The target is a type II toxin-antitoxin system HicB family antitoxin from an Anaerolineae bacterium.

Target sequence: MNNNPQHDLAYYLTLPYTIEVIADEDGGWFVHIPLLEGCMSQGDTWEEVLEMINDAKEGWLWVALKYGHIIPEPSVIEMQALQVE

Starting nanobody, numbered sequentially along the chain: EVQLQASGGGFVQPGGSLRLSCAASGSTFSKYSIGWFRQAPGKEREFVSAILRSSSDISYYADSVKGRFTISRDNSKNTVYLQMNSLRAEDTATYYCAPLSSGSYSDDYDYWGQGTQVTVSS

All structures and effects on binding described here are computed predictions, and none has been tested experimentally.

## Ala50 in CDR2

Note on A50S: predicted binding goes down. The binder's Ala50 only grazes target Met40, and the serine mutant yields no reliable pose. A hydroxyl may be unwelcome beside methionine, but that is a guess. The starting design remains the baseline.

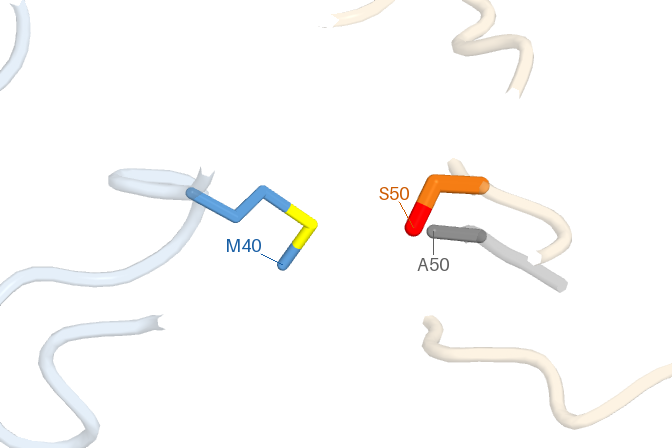
A50S near target Met40, with the old side chain in gray, the new one in orange and the target in blue. Throughout, dashed lines are the polar contacts of just the one model drawn; the text goes by what most predictions agree on, which may be fewer bonds.

## Changes across all three loops

In the K31Q, S54H, S101M and S102F mutant, the binder's hold on the target is predicted to be weaker. In the baseline, Lys31 makes a backbone hydrogen bond to target Gln42, Ser54 rests against target Glu25, and the binder's Ser101 and Ser102 skim the surface. The mutant cannot be placed with confidence, so the cause is unclear. All four mutations are dropped.

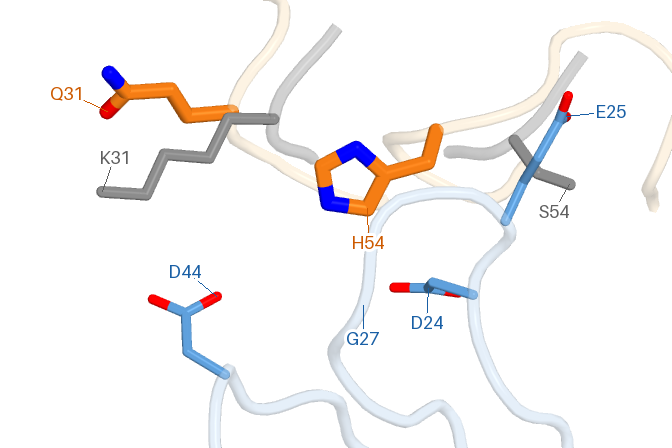
S54H and K31Q, with target Asp24, Glu25, Gly27 and Asp44.

## Leu100 in CDR3

Mutant L100I shows enhanced binding in the prediction. The binder's Leu100 lies against target Phe30 and Met40, while isoleucine keeps Met40 and trades Phe30 for Ser41. Branching closer to the backbone may fit this patch a little differently while keeping it covered with hydrocarbon. L100I enters the baseline.

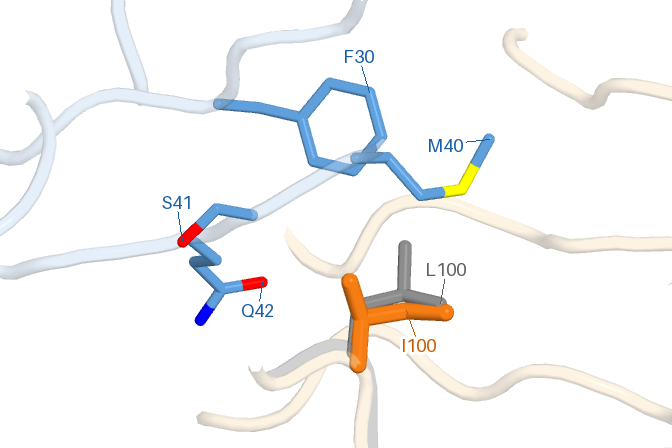
L100I, with target Phe30, Met40, Ser41 and Gln42.

## Phenylalanine at position 52

If L52F goes ahead, the baseline is expected to remain the better binder. In CDR2, leucine and phenylalanine both contact target Ile22 and Phe30, so the contacts do not explain the decline. The larger ring finds no new partner, and leucine stays.

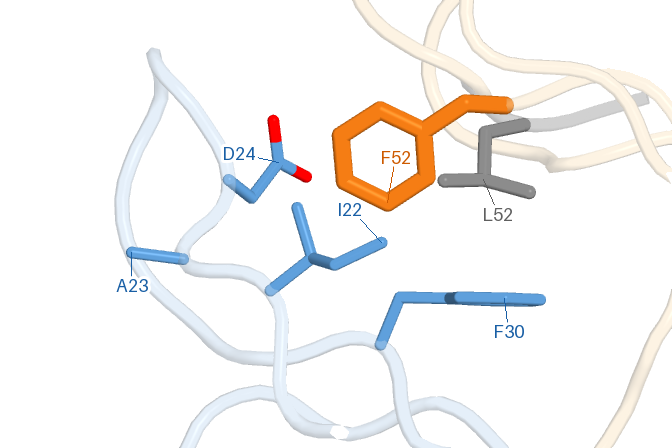
L52F, with target Ile22, Ala23, Asp24 and Phe30.

## CDR2 together with position 100

If S54I, D57S, I58Q and I100L are made, predicted binding is poorer. The binder's Ile54 settles against target Asp24, an awkward partner for a greasy side chain, and position 57 stays out of contact. Binder positions 58 and 52 both lose their packing against target Ile22. The restored Leu100 returns to target Phe30 and Met40. Thinner coverage of Ile22 may matter, but no single mutation can be blamed, and none is kept.

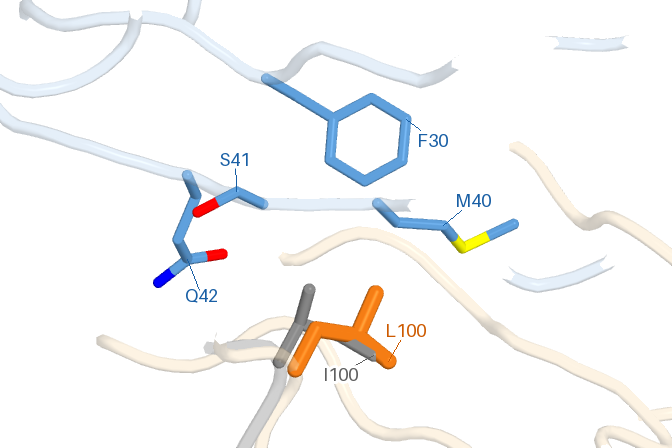
I100L, with target Phe30, Met40, Ser41 and Gln42.

## Tyrosine at position 33

Note on S33Y: modeled binding falls. Ser33 in CDR1 hydrogen-bonds to target Gln42, through both backbone and side chain. Tyrosine reaches target Asp24 and leans on Phe30 and Gln42, but gives up those original bonds. The binder's Lys31 and Arg53 also lose contacts with Gln42, suggesting that the ring crowds a closely fitted polar site. Serine stays.

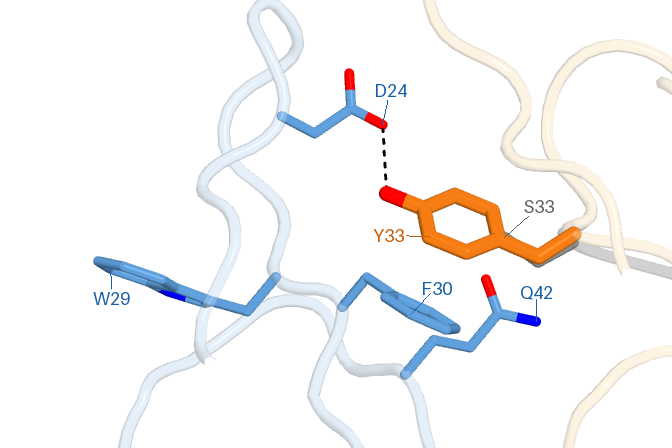
S33Y, with target Asp24, Trp29, Phe30 and Gln42.

## Asparagine at position 33

In the S33N mutant, the computed hold on the target is weaker. Asparagine preserves the hydrogen bonds to target Gln42 and adds packing against it and Phe30. However, the binder's Arg53 no longer packs against Gln42, and its Ile58 slips off target Ile22. Even modest extra bulk seems to disturb the neighbors, so the baseline keeps serine.

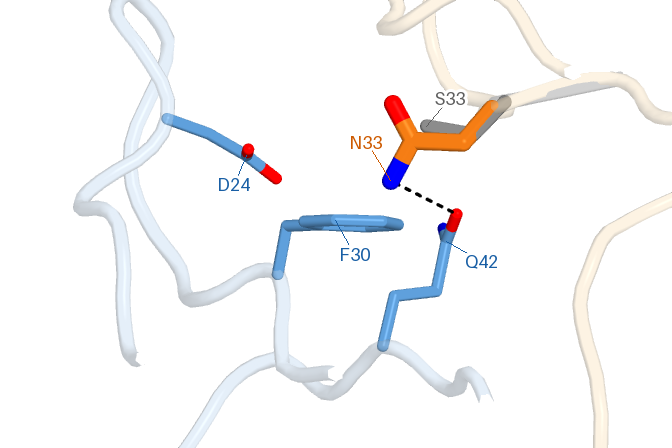
S33N, with target Asp24, Phe30 and Gln42.

## Position 33 with CDR2 and CDR3 changes

The mutant combining S33N, L52M, S54E and D107N has sharply diminished predicted binding. No dependable pose emerges. S33N is unfavorable alone, and the binder's Glu54 would bring negative charge near target Asp24 and Glu25. Either could contribute, as could the other two mutations, and the set is discarded.

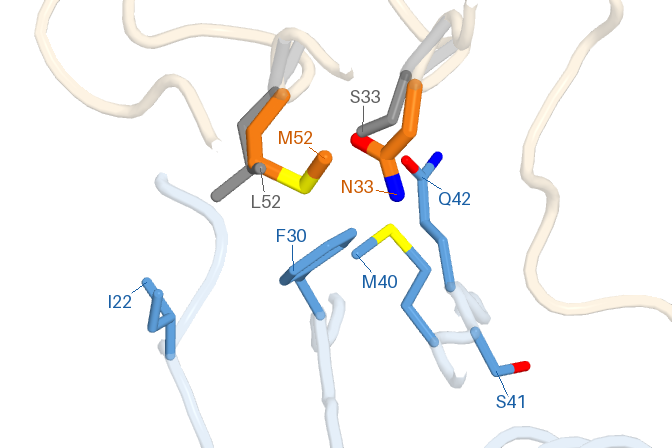
L52M and S33N laid onto the baseline's pose, with target Ile22, Phe30, Met40, Ser41 and Gln42.

## Arginine at position 52

If L52R goes ahead, the baseline is predicted to be outperformed. Like leucine, arginine packs against target Ile22 and Phe30, but it adds a salt bridge to Asp24 and a hydrogen bond to the Ala23 backbone. Its shape plausibly suits this boundary between greasy and acidic surface: the hydrocarbon stem covers one while the charged tip serves the other. The binder's Arg53 also gains a bond to the backbone of target Gly43. L52R joins the baseline.

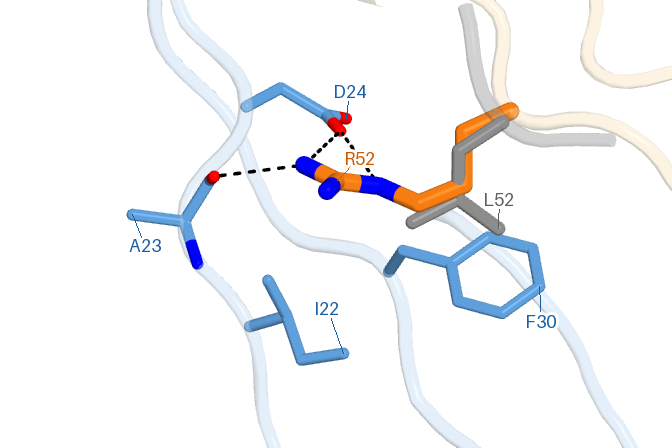
L52R, with target Ile22, Ala23, Asp24 and Phe30.

## Two tyrosines and two CDR2 positions

If Y32I, S54T, I58P and Y105D are made, binding is expected to be much poorer. Tyr105 in CDR3 lies against target Gly38, Cys39, Ala56, Gly59 and Trp60, and hydrogen-bonds to the backbone of Gly38 and Met40. A short, charged aspartate keeps none of this. The binder's Thr54 also loses a bond to target Glu25, while positions 32 and 58 have little contact to lose. Removing the Tyr105 ring is the likeliest cause, though it is not tested alone. The baseline stands.

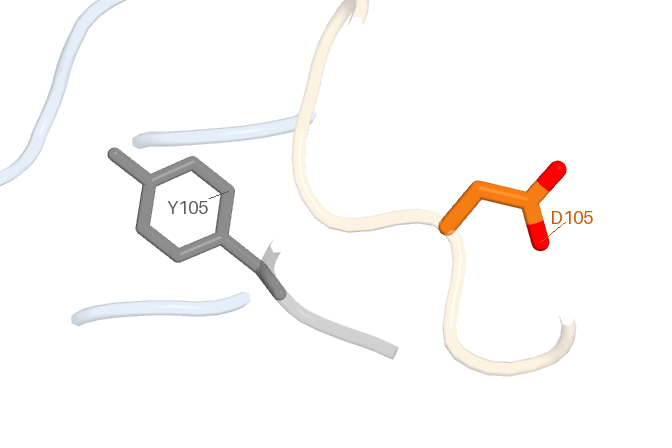
Y105D, with the old binder laid onto the new pose and no target residue close enough to draw.

## Tyrosine at position 52

Note on R52Y: predicted binding drops steeply. Tyrosine sits against target Asp24, Trp29 and Phe30, but lacks arginine's salt bridge to Asp24, its bond to the Ala23 backbone and its contact with Ile22. Together with L52F, this suggests that a ring is a poor substitute for a flexible chain here. Arginine stays.

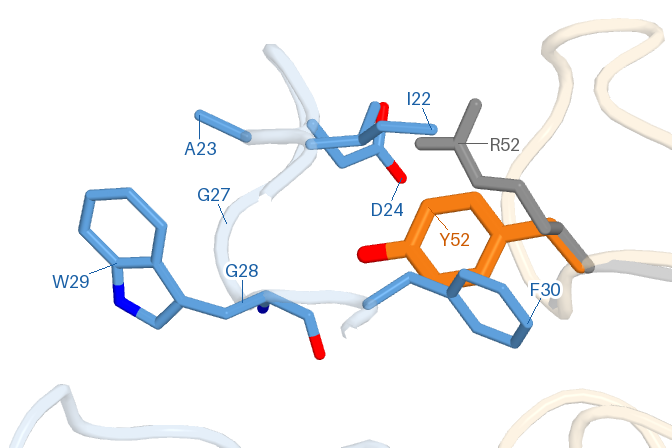
R52Y, with target Ile22, Ala23, Asp24, Trp29 and Phe30 among the residues drawn.

## Position 57 and a stretch of CDR3

In the D57G, I100L, S101T and S104L mutant, the modeled hold on the target is stronger. The binder's Leu100 packs against target Met40 and makes a backbone hydrogen bond to Ser41. Its Thr101 and Leu104 only brush the target, Gly57 makes no lasting contact, and Arg53 gains a bond to the backbone of target Trp29.

Removing an aspartate may help near an acidic surface, but the credit cannot be divided. Leucine's return, after isoleucine was favored earlier, hints that the choice at position 100 depends on its surroundings. All four mutations enter the baseline.

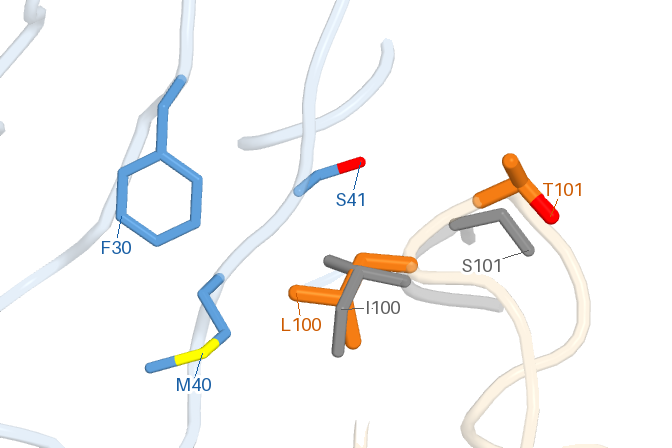
I100L and S101T, with target Phe30, Met40 and Ser41.

## Tyr32 in CDR1

Mutant Y32F leaves predicted binding essentially preserved. Either ring makes only glancing contact with target Gln42, so the hydroxyl appears to contribute little. The baseline keeps tyrosine.

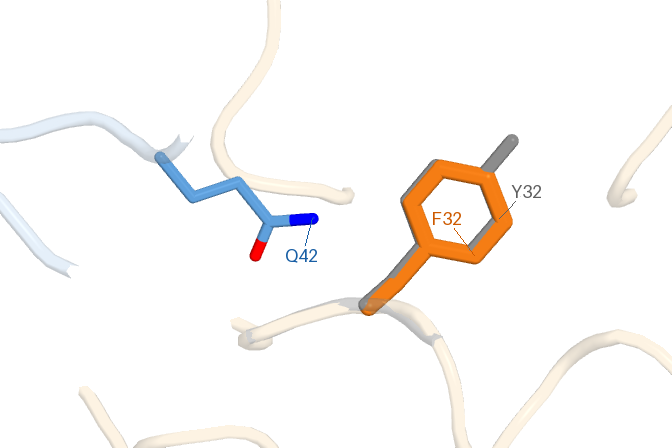
Y32F, with target Gln42.

## Proline at position 56

If S56P goes ahead, it is expected to roughly match the baseline. Ser56 in CDR2 scarcely reaches target Glu25, and proline has no stable contact. The binder's Ser55 loses a hydrogen bond to Glu25 while its Ser54 gains one, which may compensate. Bonds to target Trp29 and Ser41 also disappear without evident cost. The mutation is not adopted.

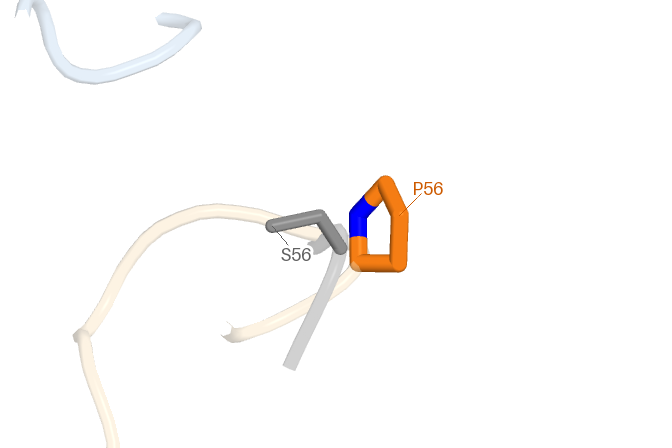
S56P, with no target residue close enough to draw.

## Lysine at position 53

If R53K is made, computed binding is poorer. Arg53 in CDR2 forms salt bridges to target Asp24 and Asp44, packs against Gln42 and bonds to the backbone of Trp29 and Gly43. Lysine keeps the Asp24 bridge and finds the Gly27 backbone, but loses those other partners. Charge alone seems insufficient, probably because arginine's broad tip can donate hydrogen bonds in several directions. Arginine stays.

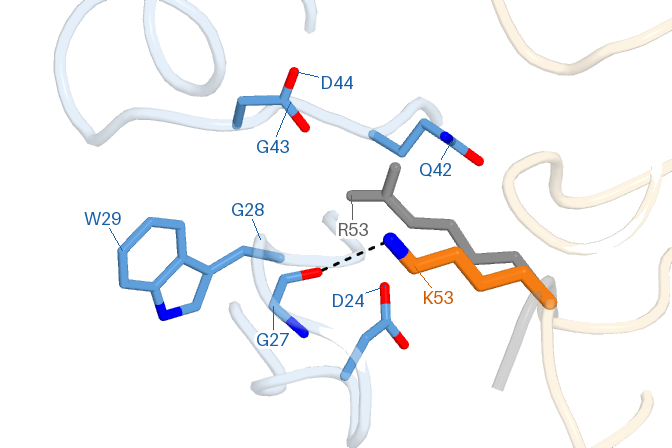
R53K, with target Asp24, Gly27, Trp29, Gln42, Gly43 and Asp44 among the residues drawn.

## Leucine at position 53

Note on R53L: expected binding goes down sharply. Leucine can form neither salt bridges nor side-chain hydrogen bonds, and it makes no persistent contact. The binder's Lys31 and Arg52 also lose their bonds to target Gln42 and Ala23, respectively, as though Arg53 steadies its neighbors. The baseline is unchanged.

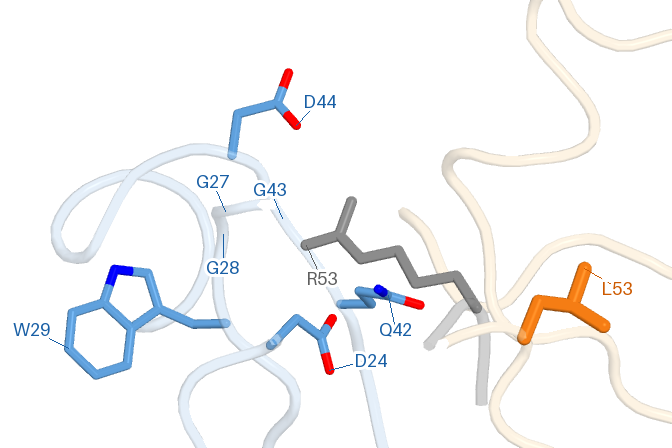
R53L, with target Asp24, Trp29, Gln42, Gly43 and Asp44 among the residues drawn.

## Positions 34, 52, 54 and 104

In the I34M, R52L, S54P and L104S mutant, the predicted hold on the target is far weaker. The binder's Leu52 retains only target Phe30, losing Ile22, Ala23 and the Asp24 salt bridge. Its Pro54 leaves target Glu25, and Met34 and Ser104 make no lasting contact. Undoing L52R probably accounts for part of the decline, though the others may add to it. None is kept.

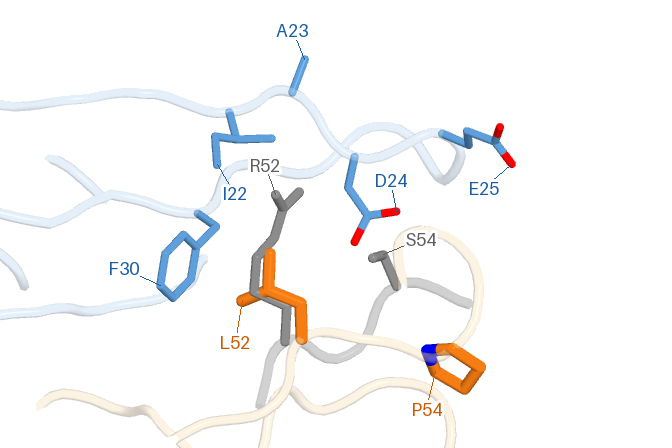
R52L and S54P, with target Ile22, Ala23, Asp24, Glu25 and Phe30.

## Ser55 in CDR2

Mutant S55T has roughly preserved binding in the model. Threonine retains serine's hydroxyl and its hydrogen bonds to target Glu25, adding some packing with no clear benefit. Serine remains in the baseline.

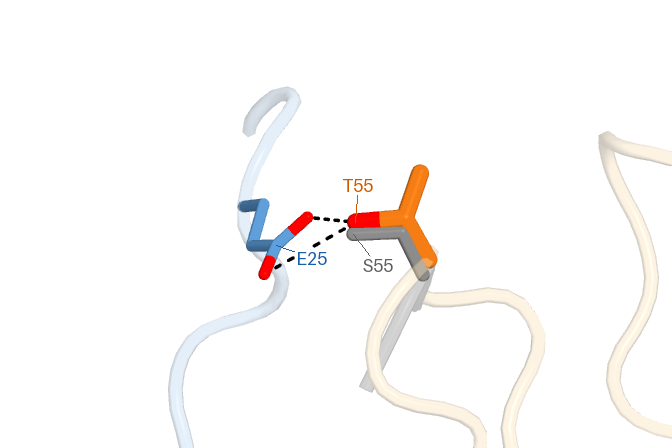
S55T, with target Glu25.

## Glycine at position 56

If S56G goes ahead, the baseline is predicted to be about matched. Both residues sit at the fringe of target Glu25. As with proline, the binder's Arg53 and Leu100 lose their bonds to target Trp29 and Ser41, so these seem dispensable. The mutation is not carried forward.

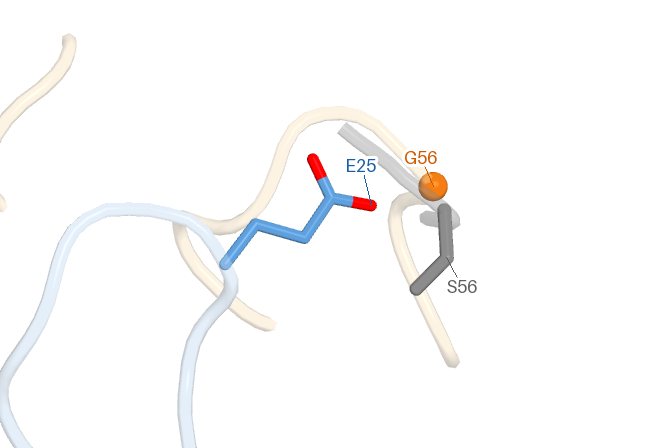
S56G, with target Glu25.

## The resulting design

The best design overall carries L52R, D57G, S101T and S104L, with position 100 back at leucine. It is predicted to bind far better than the start, although confidence in the modeled interface is only moderate.

Final sequence: EVQLQASGGGFVQPGGSLRLSCAASGSTFSKYSIGWFRQAPGKEREFVSAIRRSSSGISYYADSVKGRFTISRDNSKNTVYLQMNSLRAEDTATYYCAPLTSGLYSDDYDYWGQGTQVTVSS

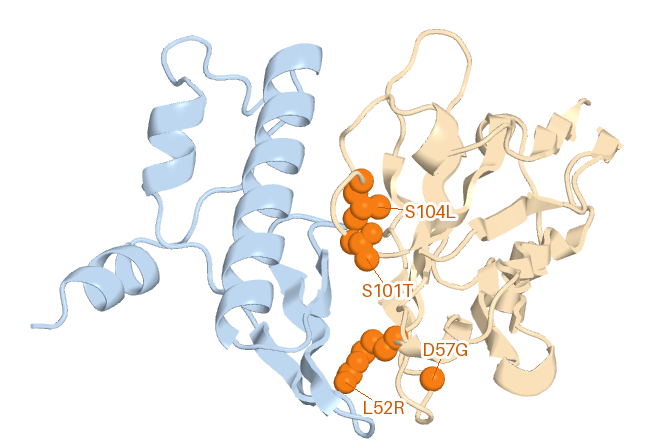
The final complex, with the target in pale blue, the binder in pale orange and side chains that differ from the start as orange spheres.

## What this target wants

The predictions favor arginine at binder positions 52 and 53. Arg52 covers target Ile22 and Phe30 while pairing with Asp24, and Arg53 spans target Asp24 and Asp44. Nearby, they favor a small serine at binder position 33 for bonding to target Gln42. Serine or threonine at position 55 serves target Glu25, whereas positions 32 and 56 tolerate the single changes tried.

The modeled nonpolar contacts call for leucine or isoleucine at binder position 100, against target Met40, and probably a large ring at 105, against target Ala56, Gly59 and Trp60. The framework contributes too, though it is never varied: Phe47 and Tyr60 help cover target Met40, and Glu44 meets target Tyr67 and His69.

The predictions argue against rings at binder position 52, extra bulk at 33, serine at 50 and replacing Arg53, even with lysine. More tentatively, because the evidence comes from combined mutations, they discourage acidic residues at positions 54 and 105.